# An antibody Fv on the helical face of Cgl0243

The binder covers a largely helical surface of the nucleoid-associated protein Cgl0243/cg0297 from Corynebacterium glutamicum. One stretch of this surface is rich in glutamine and leucine, another mixes small hydrophobic residues with glutamate, and a hydrophobic C-terminal tail completes it. Nothing here is measured: every structure and every effect is a prediction.

Target: MTQPDMSQILAQAQQMQAQLQAAQQEILATTVVGNAGNGLVTVTMAGNGEVSAVTVDPKVVDPEDVETLQDLLLGAFKDAHNKVANVAEEKMGPLSQGMGGLF

Starting Fv: VH: QVQLVQSGGEVKKPGASVKVSCKASGYTFTDYIISWVRQAPGQGLEWMGWINPKNGISKYAQKVQGRVSMTIDTHTSTANMELRSLRSDDTAVYYCAKGGDDGGSFGSPLNLSVWGQGTTVTVSS VL: DVVMTQSPLSLPVTLGQPASISCRSSQSLQIGIYPQPLSWFQQRPGQSPRRLIYKASTRDSGVPDRFSGSGSGTDFTLKISRVEAEDVGVYYCMQSLFFPVTFGGGTKVEIK

Folding the sequences together gives this model.
């Protein structure tokens, strides 16, 4: 029994490489907004993790309670990171399956 | 201790075939791919392809497409690479390498964490 | 194919001095915020390659801390903070994101 025609397998891999590059660009072009406290603190993040904006509601700017602001900031950054990671998984998941589960 | 032990060196004539074996130990053989890499005398590293021991799926570099077969024997934890229709420019040291790293990146399975000792294949008239 | 370009091709260094090797990828290796699949290998004379660095900056087990990797996207660097005699050999970068897997051309480190 001979191996499958490897030229067909390589053509499929080359098509998947173009799809990988397209997914890479789609993820990079994504912008997400991380959120804490139902909008009290937000973080705007690009798909490569670059942060472009932070918003803080004046209600949480309290010199006598800096800890709450710090927790909200941390939460908003974590939420933004999770959203970018989810976008990457959505775009990469089909490609991983097509490559025999390598990703 | 992860270890890949390859078969001994070979001298072949043009047009012949060679089969290089790679016996793995010290890890769960079916959890990681095996890649094959070669190095011509005085030259850099050239990736030839990989095989996944779990399902037998393989992918080959275009330069060796049609002349190479990679196979797995899970009973003996051995990967084999056969290169057919040998030419003088196939003279090289052939390495097997265990895939993987501690994860977290796209492409982690294709990393080359542990290498065999190499098998010298000389193709001459 | 993704081309990995290393510089310099030959790097004579004085013992105890730093060394730096550059690797440039023809395609960005960045997928979102995930670690980038760029690895560095050392091949001592007469030996098999040994992985030093993976995910651009993570040192492999047993690799001395004088080796460090950095960089992102298309530009990556391997640094040796103080070169020792045992560091002689050829160093290769490798990308493992795009098919086929590709290596840099190598950088030969020698002691002056």
């Amino acid at each position: 029994m001979t191996q499958p025609d490897m030229s067909q397998i390589l053509a499929q891999a080359q098509q998947m490489q173009a799809q990988l590059q397209a997914a890479q660009q789609e993820i990079l072009a994504t912008t997400v907004v991380g959120n804490a406290g139902n909008g009290l603190v937000t973080v705007t993040m690009a798909g490569n993790g670059e942060v472009s904006a932070v918003t803080v509601d004046p209600k949480v700017v309290d010199p006598e309670d800096v800890e709450t602001l710090q927790d909200l900031l941390l939460g908003a950054f974590k939420d933004a990171h999770n959203k970018v990671a989810n976008v990457a998984e959505e775009k990469m998941g089909p490609l991983s399956q097509g490559m025999g589960g390598l990703f | 201790q992860v270890q890949l032990v390859q078969s001994g060196g070979e001298v072949k004539k043009p047009g012949a075939s060679v089969k290089v074996s790679c016996k793995a130990s010290g890890y769960t053989f079916t959890d990681y791919i095996i890649s094959w890499v070669r190095q011509a005398p005085g030259q850099g590293l050239e990736w030839m392809g990989w095989i996944n021991p779990k399902n037998g799926i393989s992918k080959y570099a275009q330069k060796v497409q049609g002349r190479v077969s990679m196979t797995i024997d899970t009973h003996t934890s051995t990967a084999n690479m056969e290169l057919r229709s040998l030419r003088s420019d196939d003279t090289a040291v052939y390495y097997c390498a265990k895939g993987g790293d501690d994860g977290g990146s796209f492409g982690s399975p294709l990393n080359l964490s542990v290498w065999g000792q190499g098998t010298t294949v000389t193709v001459s008239s | 194919d993704v081309v990995m370009t290393q510089s310099p091709l030959s790097l004579p260094v004085t013992l105890g001095q730093p060394a730096s090797i550059s690797c440039r990828s023809s395609q960005s290796l960045q997928i979102g915020i995930y670690p980038q699949p760029l690895s560095w290998f050392q091949q001592r004379p007469g030996q098999s390659p040994r992985r030093l660095i993976y995910k651009a900056s993570t040192r492999d087990s047993g690799v001395p801390d004088r080796f460090s990797g950095s960089g992102s996207g298309t530009d990556f660097t391997l640094k040796i903070s103080r070169v020792e005699a045992e560091d002689v050999g050829v160093y290769y970068c490798m990308q493992s994101l795009f098919f086929p897997v590709t290596f840099g051309g190598g950088t030969k480190v020698e002691i002056k």

Numbering runs sequentially along each chain. Binder residues are labelled VH or VL, and unlabelled residues belong to the target. At the start, CDR-L3 lies along Q17, L20 and Q21, CDR-L1 spans from Q24 to the H81–E89 helix, and CDR-H3 meets M92 and the tail. Each round edits the template, meaning the best design so far.

## The helix around E89

Round 1 makes VH F106Y + VL Y34L. VH F106 rests on M92 and F103, while VL Y34 lies against A88 and hydrogen-bonds to E89. With these edits, the predictions suggest, the binder may well bind more avidly, and the pair enters the template.

The pose shifts. VH Y106 meets L20, M92 and S96, VL L34 covers A85, A88 and E89, and VH P109 reaches F103. VL I31 leaves Q24, and VL F99 loses its backbone hydrogen bond to Q17. Leucine plausibly suits the small alanine side chains, though neither edit can be credited alone.

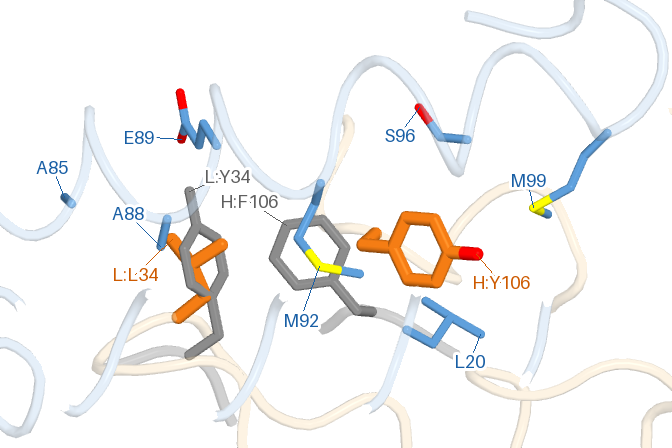
VH F106Y and VL Y34L near L20, A85, A88, E89, M92 and S96, with old side chains gray, new ones orange and target residues blue. Only one of the repeated predictions is pictured each time, with dashes for its possible hydrogen bonds; the discussion ignores those that don't recur across predictions.

## The glutamine-rich helix and the VH loops

Round 2 makes VH I57E + VH N111D + VL F98Y. VH I57 touches G100, VH N111 has no lasting contact, and VL F98 lies across Q17, L20 and Q21. The variant is predicted to be strongly affinity-lowering and is dropped. It cannot be placed reliably on the target, so there are no new contacts to explain the loss.

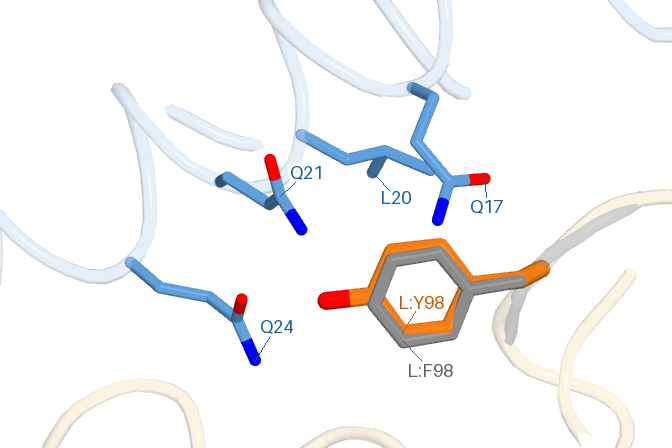
VL F98Y, laid onto the template's pose, beside Q17, L20, Q21 and Q24.

Round 3 pairs VH P109K + VL F98Y, changing the proline on F103 and the same ring on Q17, L20 and Q21. When these are introduced, the modelled complex is much weaker, and the template stays. Again no dependable pose emerges. Removing proline may loosen CDR-H3, but its effect cannot be separated from that of the tyrosine.

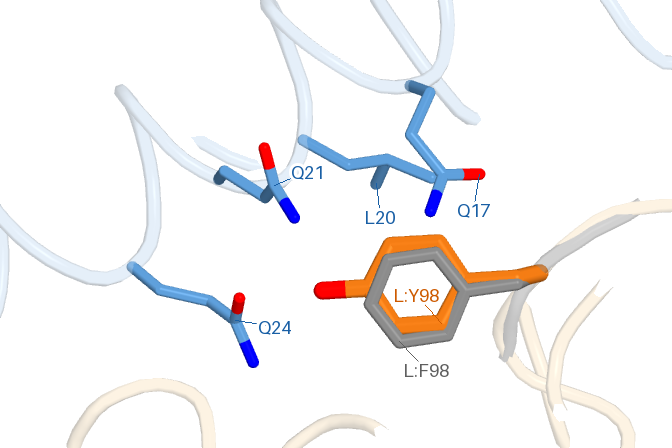
VL F98Y on the template's pose, with Q17, L20, Q21 and Q24 drawn.

Round 4 makes VH S105K + VH P109K + VL F98Y. VH S105 has no stable partner, and the other two residues start as in round 3. The computed outcome is a gain in binding, and all three edits are carried forward.

VH K105 forms a salt bridge with E89, which VH Y106 now also touches. VL Y98 keeps the old ring's contacts and adds packing and a hydrogen bond at Q24, while VH K109 holds nothing steadily. Only VH S105K separates this variant from round 3, so it makes the difference in this background, probably by anchoring CDR-H3 to the glutamate.

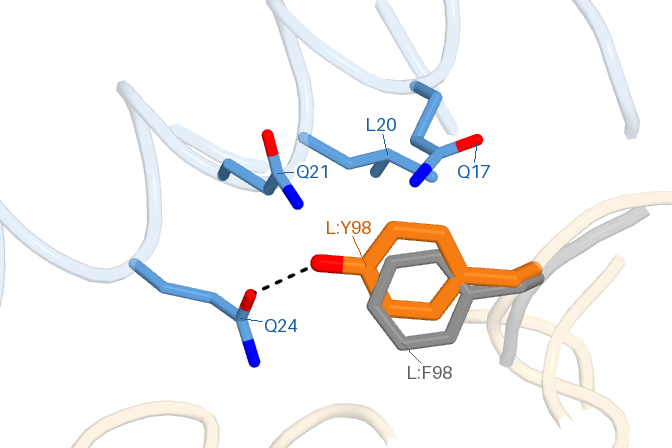
VL F98Y against Q17, L20, Q21 and Q24.

Round 5 makes VH G103D + VH Y106T + VH N111D. Of these, only VH Y106 has steady contacts, with E89 and M92. The model says the edits greatly weaken the interface, and they are discarded. The binding mode is unresolved. Threonine probably cannot cover M92 as a ring does, and added acids may be unwelcome in a loop facing E89.

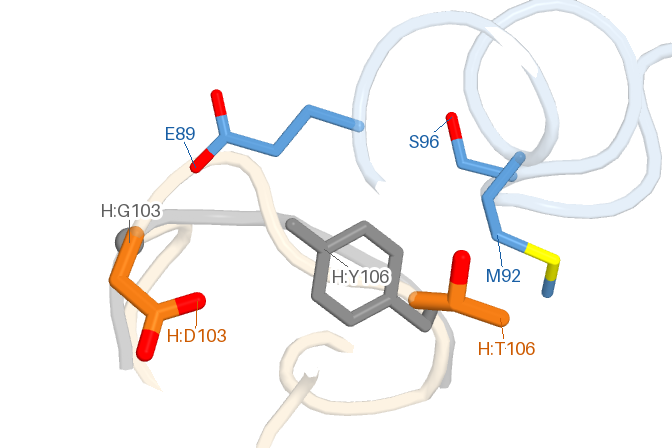
VH Y106T and VH G103D, laid onto the template's pose, near E89, M92 and S96.

Round 6 makes VH W50Y + VL Q30E + VL Y98R. VH W50 has no persistent contact in this template, VL Q30 hydrogen-bonds to Q24 through its backbone, and VL Y98 spans Q17 to Q24. For this variant, predicted binding strength shrinks sharply, so the template stands. No pose is trustworthy. One possible cause is that a flexible, charged arginine makes a poor cover for L20.

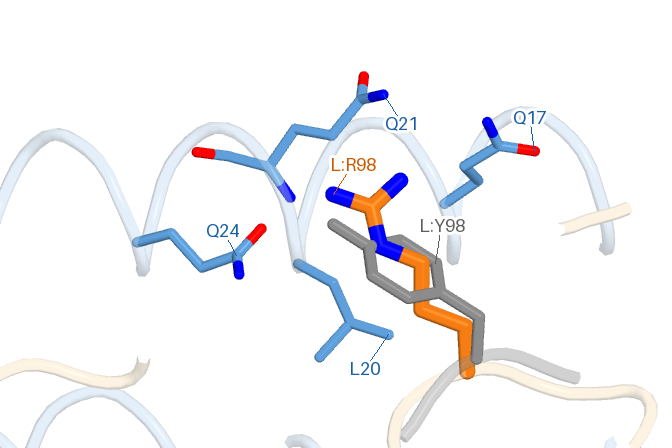
VL Y98R, laid onto the template's pose, facing Q17, L20, Q21 and Q24.

## CDR-L1, CDR-L3 and the surface around G47

Round 7 makes VH I57L + VL G32D. VH I57 now lacks a regular contact, and VL G32 just grazes I27, L28 and G47. With this pair, the binder is expected to bind far less avidly, and neither edit is kept. Its placement is uncertain, but aspartate would bring bulk and charge to a close, mostly nonpolar spot.

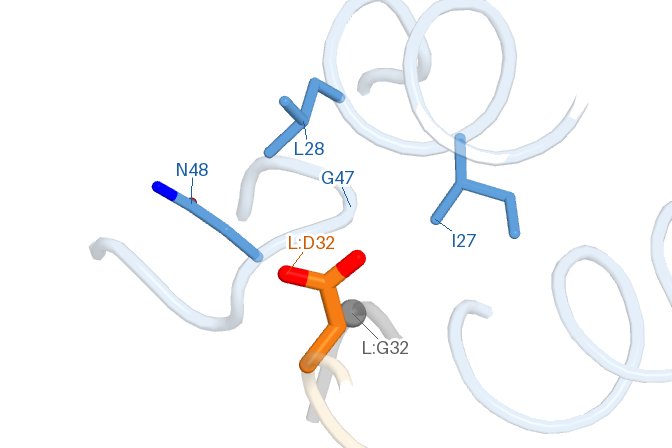
VL G32D beside I27, L28, G47 and N48.

Round 8 makes VH K109Y + VL Y98K + VL F99M. VH K109 and VL F99 have no firm contacts, whereas VL Y98 covers Q17, L20 and Q21 and hydrogen-bonds to Q24. The variant is computed to be heavily affinity-lowering and is set aside, with no credible pose. As in round 6, a basic chain replaces the VL Y98 ring, which suggests a need for an aromatic without proving it.

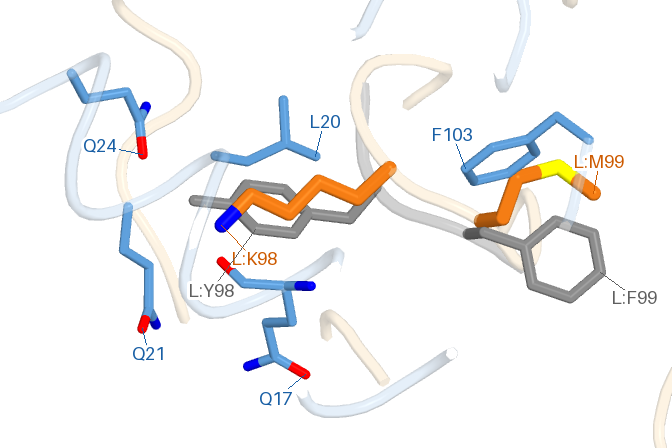
VL Y98K and VL F99M, laid onto the template's pose, with Q17, L20, Q21, Q24 and F103.

Round 9 makes VH I57W + VL L34N. VH I57 holds no target residue, and VL L34 sits on A85, A88 and E89. With both introduced, the predicted complex is far weaker, leaving the template unchanged. The model finds no settled arrangement. A polar amide may suit the alanines poorly, although the bulky tryptophan could also contribute.

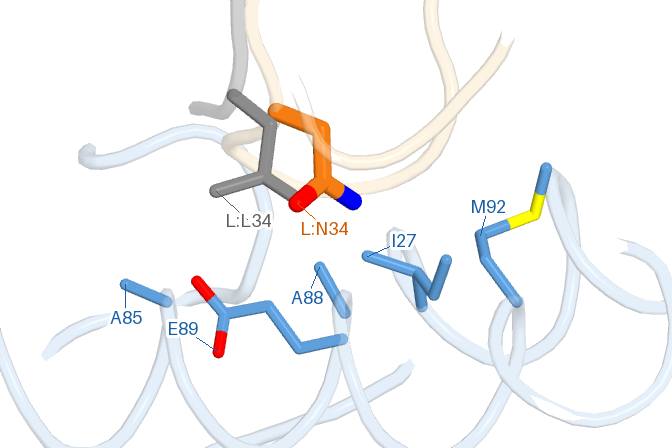
VL L34N, laid onto the template's pose, near I27, A85, A88, E89 and M92.

Round 10 makes VL S28F + VL G32N. The backbone of VL S28 hydrogen-bonds to Q24, and VL G32 brushes I27, L28 and G47. The modelled outcome is a large loss of binding, and the pair is dropped. With the pose in doubt, one can only infer that the larger side chains may crowd the target or reshape CDR-L1.

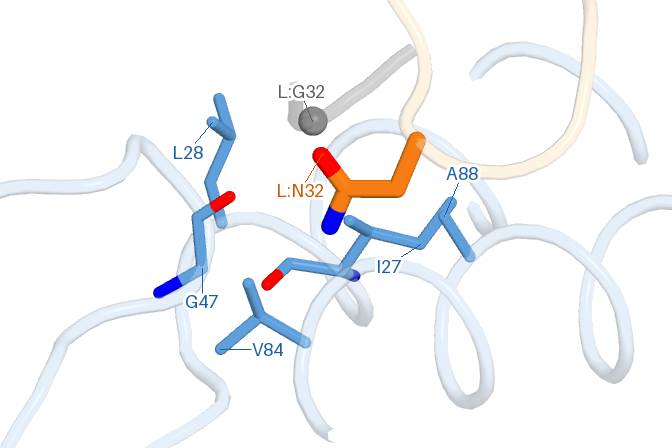
VL G32N, laid onto the template's pose, among I27, L28, G47, V84 and A88.

Round 11 makes VL G32Y + VL L34A + VL F99Y. These replace the glycine near G47, the leucine on A85, A88 and E89, and a ring without steady contacts. The model says the interface weakens severely, so none is retained. No convincing pose results. Tyrosine may not fit where glycine sits, and alanine would give up most of the leucine's packing surface.

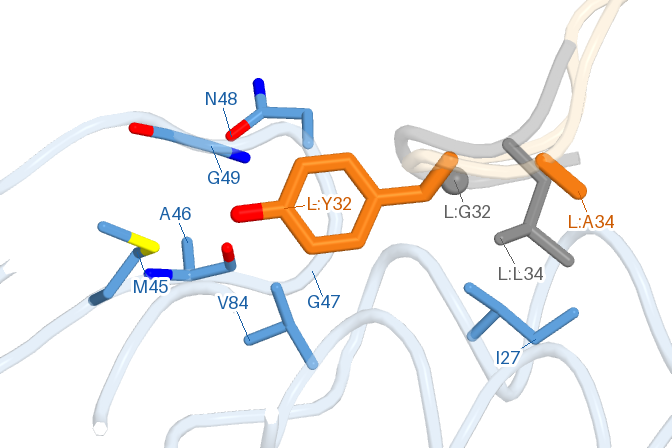
VL G32Y and VL L34A, laid onto the template's pose, with I27, M45, A46, G47, N48, G49 and V84.

Round 12 makes VH K109N + VL L34R. VH K109 has no fixed partner, and VL L34 covers A85, A88 and E89. For this variant, computed binding strength falls steeply, and the template holds. The complex is poorly defined. Arginine could in principle pair with E89, but this spot seems to prefer the more hydrophobic leucine or tyrosine.

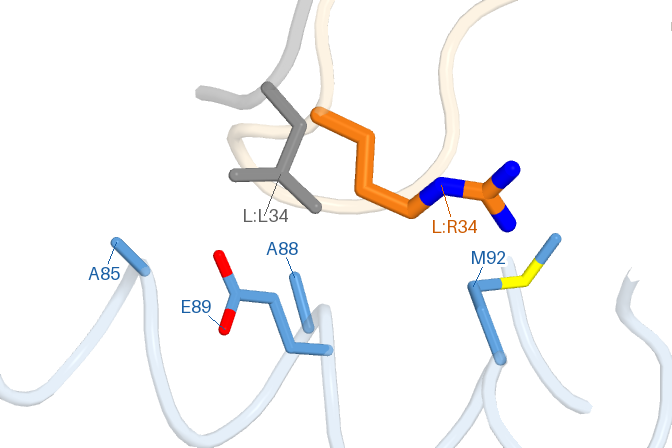
VL L34R, laid onto the template's pose, over A85, A88, E89 and M92.

Round 13 makes VL Q30N + VL I33L. VL Q30 makes its backbone bond to Q24, and VL I33 nestles against N48, H81, V84 and A85. With these edits, the binder is predicted to bind much less avidly, and both are discarded. There is no reliable pose to explain why such conservative changes cost so much. The exact side-chain shape may matter in this loop.

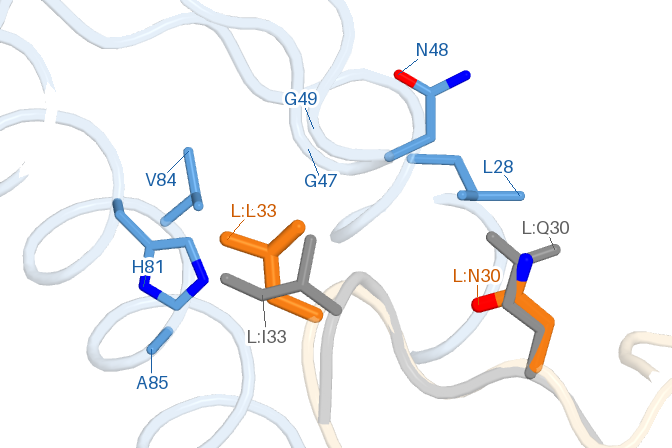
VL I33L and VL Q30N, laid onto the template's pose, near L28, G47, N48, G49, H81, V84 and A85.

## The VH loops, E89 and the tail

Round 14 makes VH K105N + VL G32S. VH K105 holds the salt bridge to E89, and VL G32 lightly touches I27, L28 and G47. The variant is predicted to be affinity-lowering and is not kept.

VL S32 hydrogen-bonds to the backbone of G47, but VH N105 only skims S96. The pose shifts, VH Y106 leaves E89, and the hydrogen bonds from VL Q27 to Q21 and from the VL S28 backbone to Q24 disappear. Losing the salt bridge is a likely cause, consistent with round 4, though serine may also displace CDR-L1.

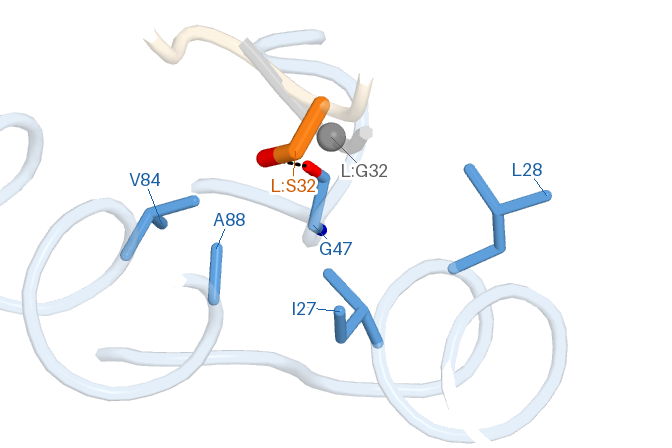
VL G32S beside I27, L28, G47, V84 and A88.

Round 15 makes VH I57E + VH N111D, at positions with no steady target contact in the template. When the pair is introduced, the modelled complex is tighter, and this becomes the new template.

Neither acid engages the target, but VH K109 gains a hydrogen bond to the backbone of G101. The effect may be indirect, through the positioning of CDR-H3; the contacts do not settle it. Both edits also appear in round 2, so their value apparently depends on the rest of the binder.

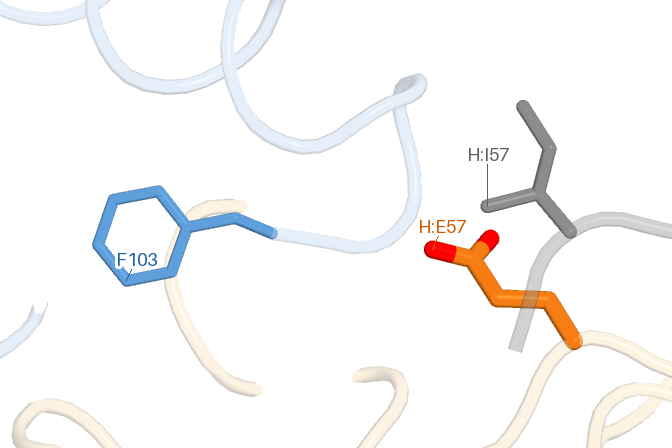
VH I57E, with target residue F103.

## The whole interface

The round 15 design is the best overall, carrying VH I57E + S105K + F106Y + P109K + N111D and VL Y34L + F98Y. It is predicted to bind far better than the start, with moderate confidence in its interface.

Final Fv: VH: QVQLVQSGGEVKKPGASVKVSCKASGYTFTDYIISWVRQAPGQGLEWMGWINPKNGESKYAQKVQGRVSMTIDTHTSTANMELRSLRSDDTAVYYCAKGGDDGGKYGSKLDLSVWGQGTTVTVSS VL: DVVMTQSPLSLPVTLGQPASISCRSSQSLQIGILPQPLSWFQQRPGQSPRRLIYKASTRDSGVPDRFSGSGSGTDFTLKISRVEAEDVGVYYCMQSLYFPVTFGGGTKVEIK

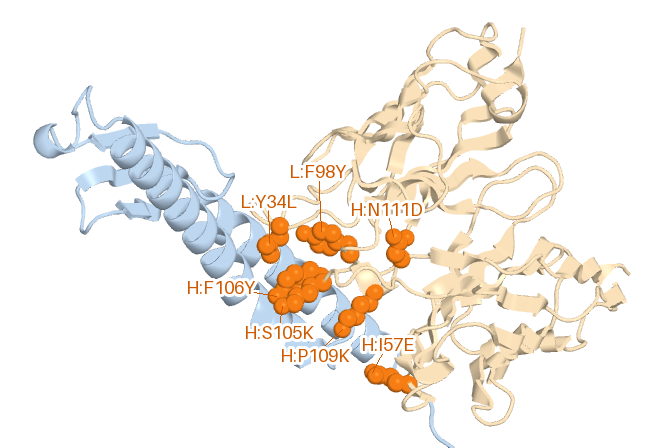
The final complex, with the target pale blue, the binder pale orange and side chains that differ from the start as orange spheres.

The predictions favor a positive charge at VH 105 to pair with E89, the best-supported single choice. Beside it, they favor an aromatic at VH 106 to cover M92; the final tyrosine also hydrogen-bonds to E89 and to the backbone of F103. VH I33, W50, N52 and K109 gather around L102 in the tail.

On VL, they favor tyrosine at 98 to lie along Q17, L20 and Q21 and hydrogen-bond to Q24. Branched hydrophobic side chains cover the other helix, with VL I31 on M92, VL I33 on H81, V84 and A85, and VL L34 on A85 and A88. The backbone bonds from VL S28 and Q30 to Q24 appear worth preserving.

The predictions disfavor basic residues at VL 98, threonine at VH 106, asparagine, alanine or arginine at VL 34, and every tested replacement of VL G32. All of these come with other edits, so each warning is provisional.